Researcher: The target is a two-component system response regulator from the DPANN group, possibly a single domain of it: MHSKIMIVDDEEDTVGLIKTLLKKEGYDVVTASSASECLKRLKEDGIDLILLDILMPEMSGRDLCIKLRKSREPYRGKIIYLSVIELLEYRKKYGKEELQKLNISDYITKPFDNRDLIRRVNAILA

The starting binder is a nanobody, numbered sequentially along its chain: EVQLLESGGGEVQPGGSLRLSCAASGFTLSSDIMHWYRQAPGKQREWVSTIVLPRYKKYASSVKGRFTISRDNAKNTLYLQMSSLRAEDTAVYYCAKGDPFYLSRENMDYWGQGTLVTVKP

Structure prediction before any mutation:
Amino acid sequence: MHSKIMIVDDEEDTVGLIKTLLKKEGYDVVTASSASECLKRLKEDGIDLILLDILMPEMSGRDLCIKLRKSREPYRGKIIYLSVIELLEYRKKYGKEELQKLNISDYITKPFDNRDLIRRVNAILA
Amino acid sequence: EVQLLESGGGEVQPGGSLRLSCAASGFTLSSDIMHWYRQAPGKQREWVSTIVLPRYKKYASSVKGRFTISRDNAKNTLYLQMSSLRAEDTAVYYCAKGDPFYLSRENMDYWGQGTLVTVKP
């Protein structure tokens, strides 16, 4: 049984690239283009990892992550943030502990190296 | 001391073009994240476009392919090139800056006064 990964990102080209890379690695992949779609799909599927874009219209990935962790039926799987903004800037804004408190497994900066993305996903799901 | 001043609005026919400017003072616009918003009559301010250094640009789906965000760091000025304008683009346009991790209007700390764009029938 293959781990199932959800890609949550409003950028179609980014979603297409990541989906292709992860399917080649043998993962089951679902996608969501918004926070609303992510929430809907989580009712339907057991998801092992969410790759979560932060800078999204309507609801940021940060607010979505908080909602996922603190809802009545929380998502208990893994989350990796994707961001065009460097990890250092995130820590300066929200503090060093927030990623750990939200149980974020990794923070990947866009643009990313394809092999590095795969290596980091494999490490989290191993 | 941070100030944002929009200009370039006006009346235009459907299909026409306008270039909006946002002059920034009290800070260096070379900060990575600047936004355009708009507010149509009777509606809430809505996000239009964002520019992030070095060249990352995002657009609301309603304007993608028709609007281009850019900036001139030497002039400390943000731009929005609008083309193929439609009646639904009629709004007061605002530039803004705020929390770099958000596109929502509630997370913006500074706004300009706005410039009116009217697309005539």

Where do they meet?

Modeller: Everything here, structures and outcomes alike, is predicted rather than measured. Binder CDR3 lies against the target's Ile54 to Ser60 loop and the helices bearing Asp63 and Tyr94. CDR2 reaches target Asp10, Glu11 and Val84, CDR1 meets target Ile85, and framework Trp47 rests on target Pro57.

Researcher: What happens with alanine in place of binder Lys58, valine in place of Asp99 and arginine in place of Ser104?

Modeller: The model finds binding far less likely and cannot place the variant reliably. Lys58 loses the charge that pairs with target Asp10 and Glu11, and Asp99 the charge that pairs with target Lys93; Ser104 has no stable contact to lose. The missing salt bridges are plausible causes.

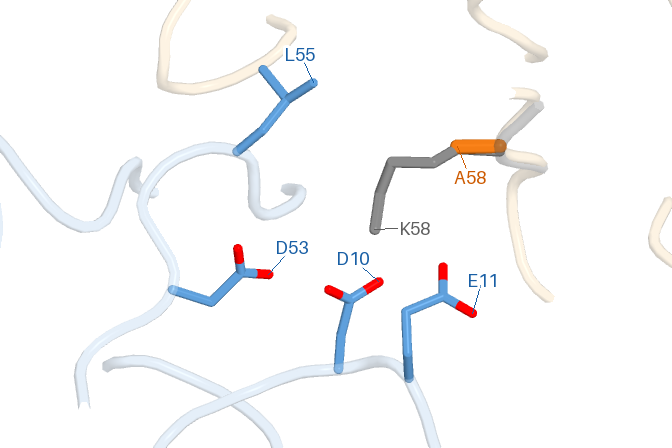
Alanine (orange) in place of Lys58 (gray), overlaid on the earlier pose, with target Asp10, Glu11 and Leu55 (blue). These views use one predicted model apiece and draw its polar contacts as dashes; some don't hold up in repeat predictions, and the text doesn't count them.

Researcher: And tryptophan in place of Phe101, with aspartate in place of Leu103?

Modeller: Binding becomes much less likely, with no dependable pose. In the current lead, Phe101 nestles among target Ile54, Ile85, Glu89, Tyr90 and Tyr94, while Leu103 covers target Leu55, Met56 and Pro57. A larger ring may crowd the first site, and a charge may suit the nonpolar second poorly.

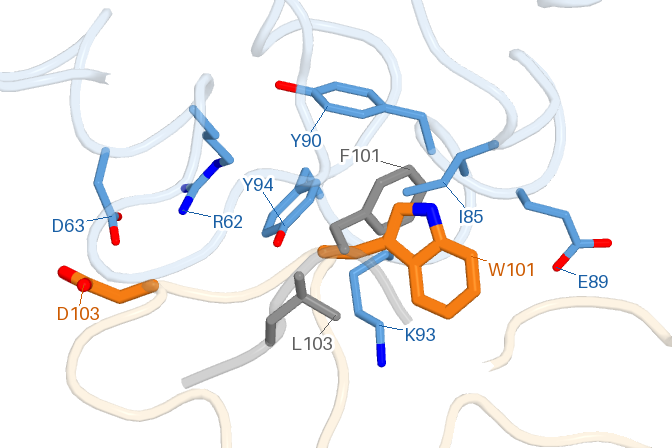
Tryptophan in place of Phe101 and aspartate in place of Leu103, with target Asp63, Ile85 and Tyr94.

Researcher: What about phenylalanine in place of Tyr56, tyrosine in place of Lys58 and leucine in place of Phe101?

Modeller: This variant is far less likely to bind, and its placement is uncertain. It removes a hydroxyl from the ring on target Val84, the lysine's charge and the aromatic ring at 101. Their effects cannot be separated here.

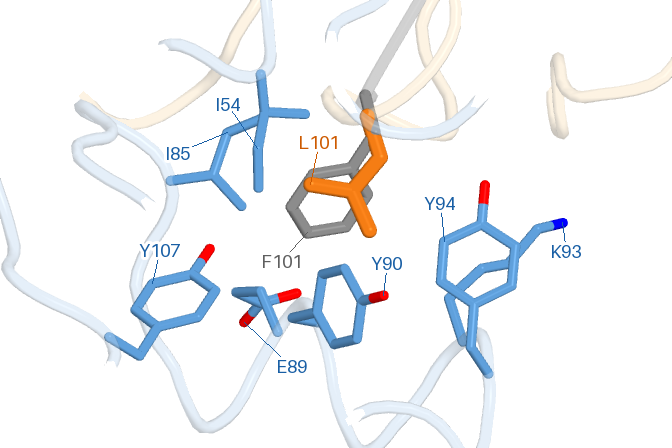
Leucine in place of Phe101, with target Ile54, Ile85, Tyr90 and Tyr94.

Researcher: Tyrosine in place of Phe101, with asparagine in place of Tyr102?

Modeller: The predicted chance of binding drops sharply, and no clear pose emerges. Binder Tyr102 lies against target Ser60 and hydrogen-bonds to target Arg62 and Asp63. Asparagine may be too short for that, while the added hydroxyl at 101 may fit badly.

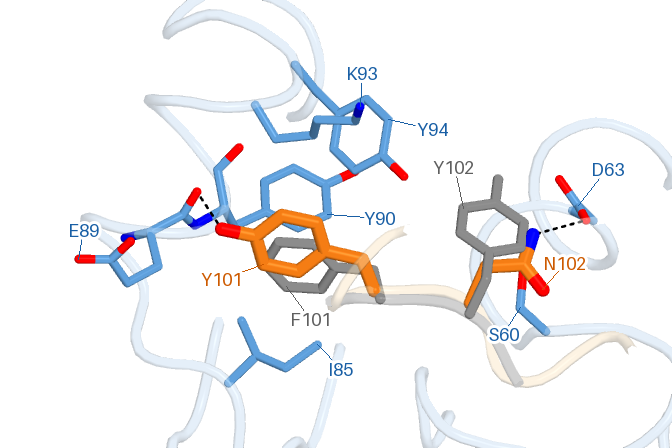
Tyrosine in place of Phe101 and asparagine in place of Tyr102, with target Ser60, Asp63 and Tyr90.

Researcher: How about tryptophan in place of Val52, asparagine in place of Lys58 and tyrosine in place of Asp99?

Modeller: By the model, binding is far less likely, with no trustworthy arrangement. Both salt-bridging side chains become neutral, and a bulky ring replaces the small valine on target Val84. Lost charge pairing or crowding could be responsible.

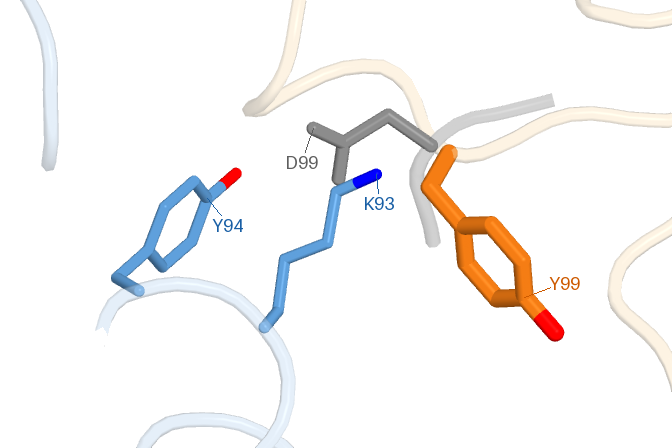
Tyrosine in place of Asp99, overlaid on the earlier pose, with target Lys93 and Tyr94.

Researcher: Tyrosine in place of Asp32, serine in place of Ile33 and leucine in place of Val52?

Modeller: That variant is less likely to bind. In CDR1, position 32 still makes no lasting contact, and serine loses isoleucine's contact with target Ile85. Leu52 leaves target Val84 and only grazes target Leu55. Binder Lys58 gains a salt bridge to target Asp53, but binder Asp99 loses its hydrogen bond to target Tyr94. Reduced nonpolar packing may explain the decline.

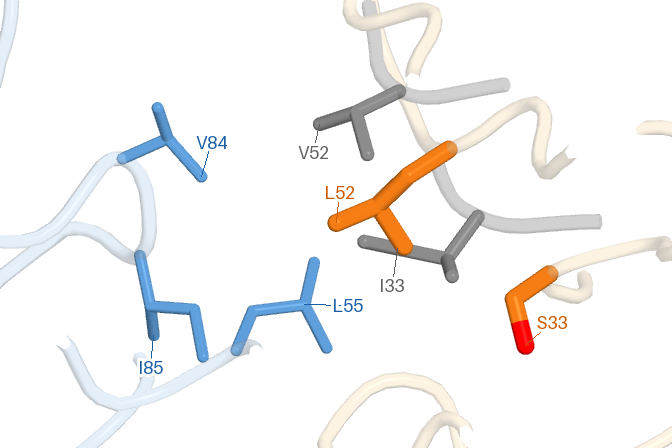
Leucine in place of Val52 and serine in place of Ile33, with target Leu55, Val84 and Ile85.

Researcher: What does threonine in place of Tyr102 do alone?

Modeller: It makes binding less likely. Threonine merely brushes target Leu55 and Ser60, and the hydrogen bonds to target Arg62 and Asp63 disappear. Although it has a hydroxyl, it apparently lacks tyrosine's reach.

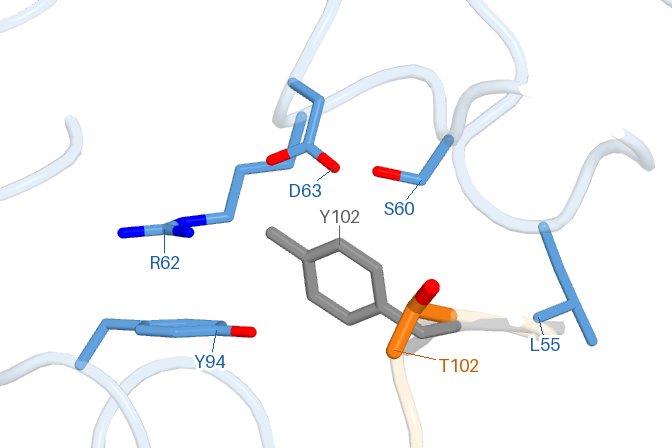
Threonine in place of Tyr102, with target Ser60, Arg62 and Asp63.

Researcher: And tyrosine in place of Lys58 alone?

Modeller: Binding is far less likely, and the model settles on no pose. Lysine pairs with target Asp10 and Glu11 and hydrogen-bonds to the backbone of target Leu55. A neutral ring cannot form those salt bridges, suggesting this acidic patch wants a positive partner.

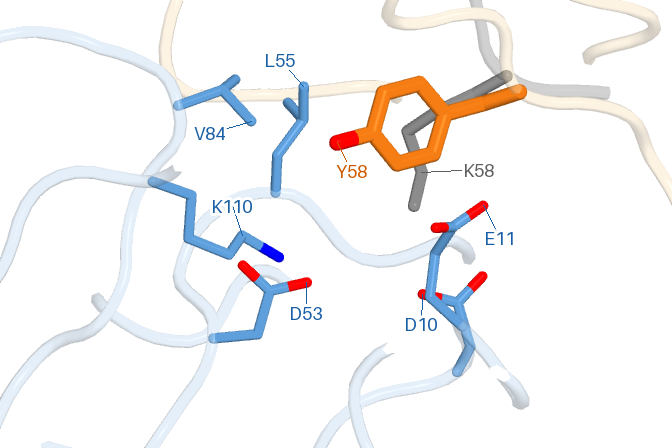
Tyrosine in place of Lys58, with target Asp10, Glu11, Asp53 and Leu55.

Researcher: Valine in place of Leu29, with alanine in place of Leu53?

Modeller: The model rates this more likely to bind, so it becomes the current lead. Neither position, in CDR1 and CDR2 respectively, contacts the target consistently before or after, and binder Lys58 stops resting against target Leu55. The contacts do not explain the gain.

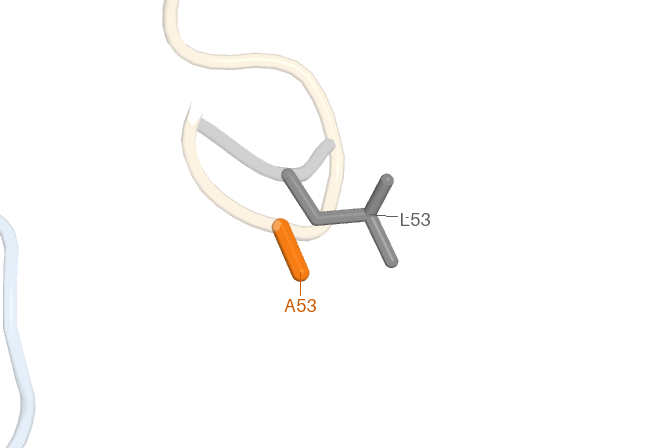
Alanine in place of Leu53, with no target residue close enough to draw.

Researcher: On that lead, what about just tyrosine in place of Phe101?

Modeller: It is far less likely to bind and has no reliable pose. The only addition is a hydroxyl, so the pocket around target Ile54, Ile85 and Tyr90 probably lacks room or a polar partner for it.

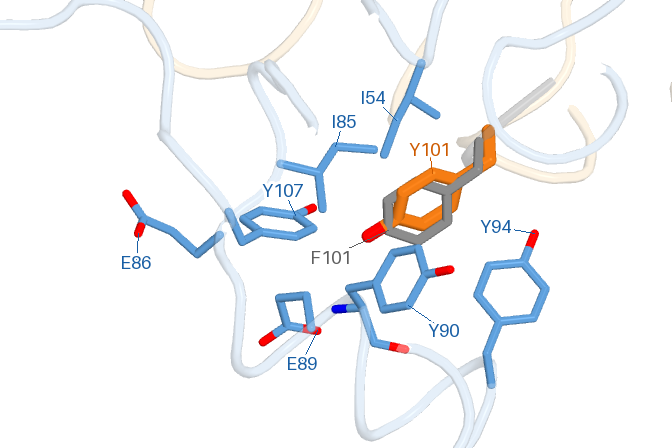
Tyrosine in place of Phe101, with target Ile54, Ile85, Tyr90 and Tyr94.

Researcher: Threonine in place of Ile33, methionine in place of Phe101 and lysine in place of Tyr102?

Modeller: Together they make binding much less likely. Thr33 loses target Ile85, and Met101 keeps most pocket contacts but misses target Ile54. Lys102 trades tyrosine's contacts for a salt bridge to target Asp63. Elsewhere, binder Lys64 pairs with target Glu11, while binder Asp99 loses its hydrogen bond to target Tyr94. New charge pairs seemingly cannot offset a poorer fit.

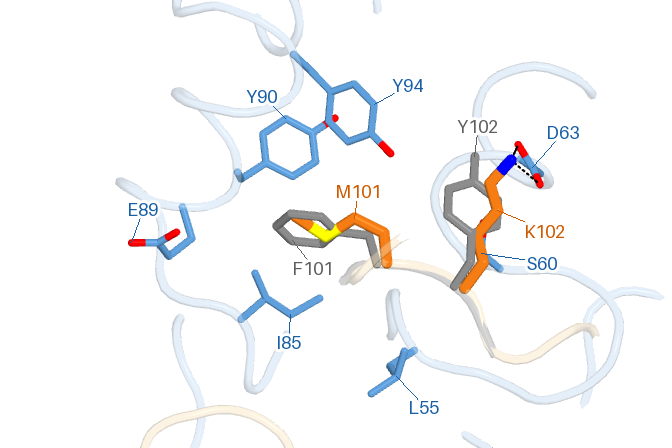
Methionine in place of Phe101 and lysine in place of Tyr102, with target Asp63, Ile85 and Tyr94.

Researcher: What follows from glutamine in place of Ser104?

Modeller: Binding becomes more likely, and the replacement joins the current lead. Where serine has no stable contact, glutamine hydrogen-bonds to the backbone of target Met56. Its extra length presumably brings the amide within reach.

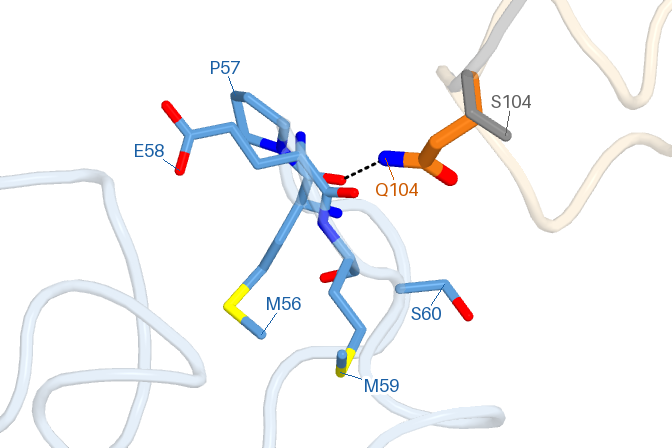
Glutamine in place of Ser104, with target Met56 through Ser60.

Researcher: Then leucine in place of Val52, with glutamate in place of Gln104?

Modeller: This pair is less likely to bind than the current lead. Leu52 keeps target Val84, though binder Ile33 loses target Ile85. Glu104 lies against target Glu58 and Met59 and shifts the backbone hydrogen bond from target Met56 to Ser60. It also sits near target Asp63, so repulsion is a possible cause.

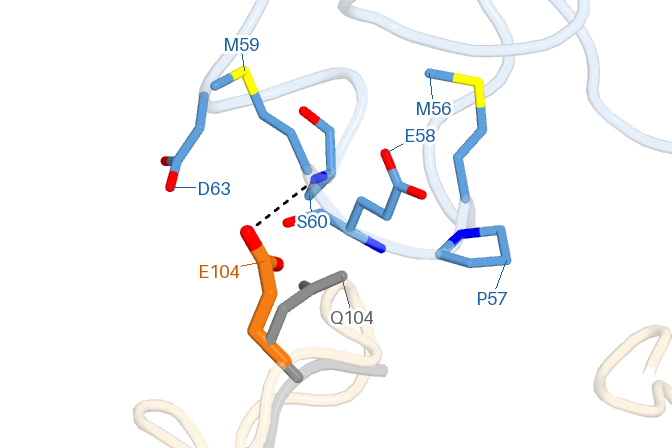
Glutamate in place of Gln104, with target Met56, Ser60 and Asp63.

Researcher: Tyrosine in place of Leu103?

Modeller: The modelled likelihood of binding falls steeply. Tyrosine touches the same target residues, Leu55, Met56 and Pro57, while binder Lys58 switches a salt bridge from target Glu11 to Asp53. The larger ring may shift the binder, but the contacts hardly explain so large a loss.

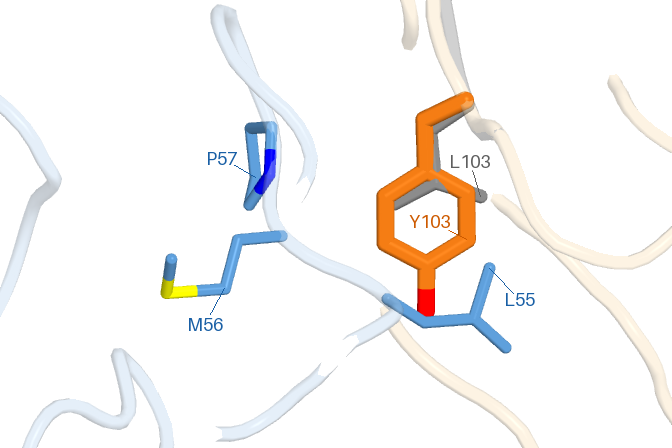
Tyrosine in place of Leu103, with target Leu55, Met56 and Pro57.

Researcher: And leucine in place of Val52, proline in place of Arg105 and histidine in place of Asn107?

Modeller: This variant is more likely to bind and becomes the current lead. Leu52 again keeps target Val84 as binder Ile33 loses target Ile85. Position 105 still has no regular contact, and His107 newly skims target Asp63. Proline might stiffen CDR3, but no single replacement can take the credit.

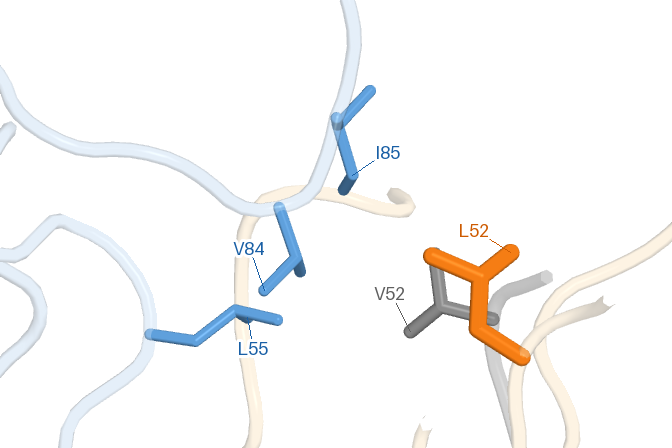
Leucine in place of Val52, with target Leu55, Val84 and Ile85.

Researcher: Which design is best overall?

Modeller: That lead, carrying Val29, Leu52, Ala53, Gln104, Pro105 and His107. By the model, it is far more likely to bind than the start: EVQLLESGGGEVQPGGSLRLSCAASGFTVSSDIMHWYRQAPGKQREWVSTILAPRYKKYASSVKGRFTISRDNAKNTLYLQMSSLRAEDTAVYYCAKGDPFYLQPEHMDYWGQGTLVTVKP

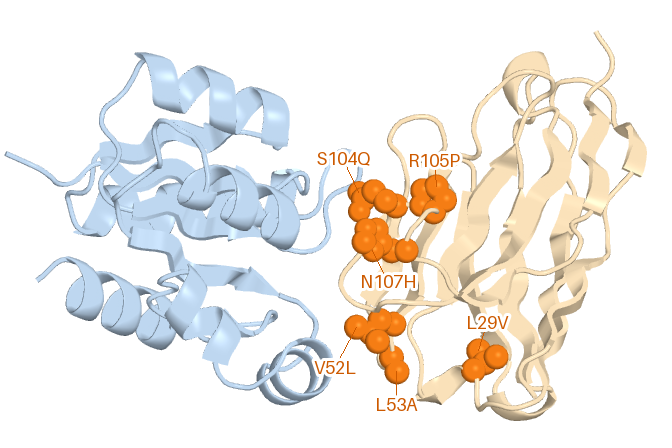
The final complex, with the target pale blue, the binder pale orange and the changed side chains as orange spheres.

Researcher: What does this target want from a binder?

Modeller: The predictions favor a CDR3 with phenylalanine at 101 for the largely nonpolar pocket, tyrosine at 102 to reach target Arg62 and Asp63, leucine at 103 against the loop, and a long, neutral amide at 104 for that loop's backbone. In CDR2, they favor positively charged Lys58 facing target Asp10 and Glu11.

Binder Trp47, Leu52 and Tyr56 add packing, and Asp99 hydrogen-bonds to target Tyr94, though no variant isolates their contributions. The predictions disfavor tyrosine at 58, 101 or 103 and a short side chain at 102. Less certainly, because those replacements come with others, they also disfavor a negative charge at 103 or 104.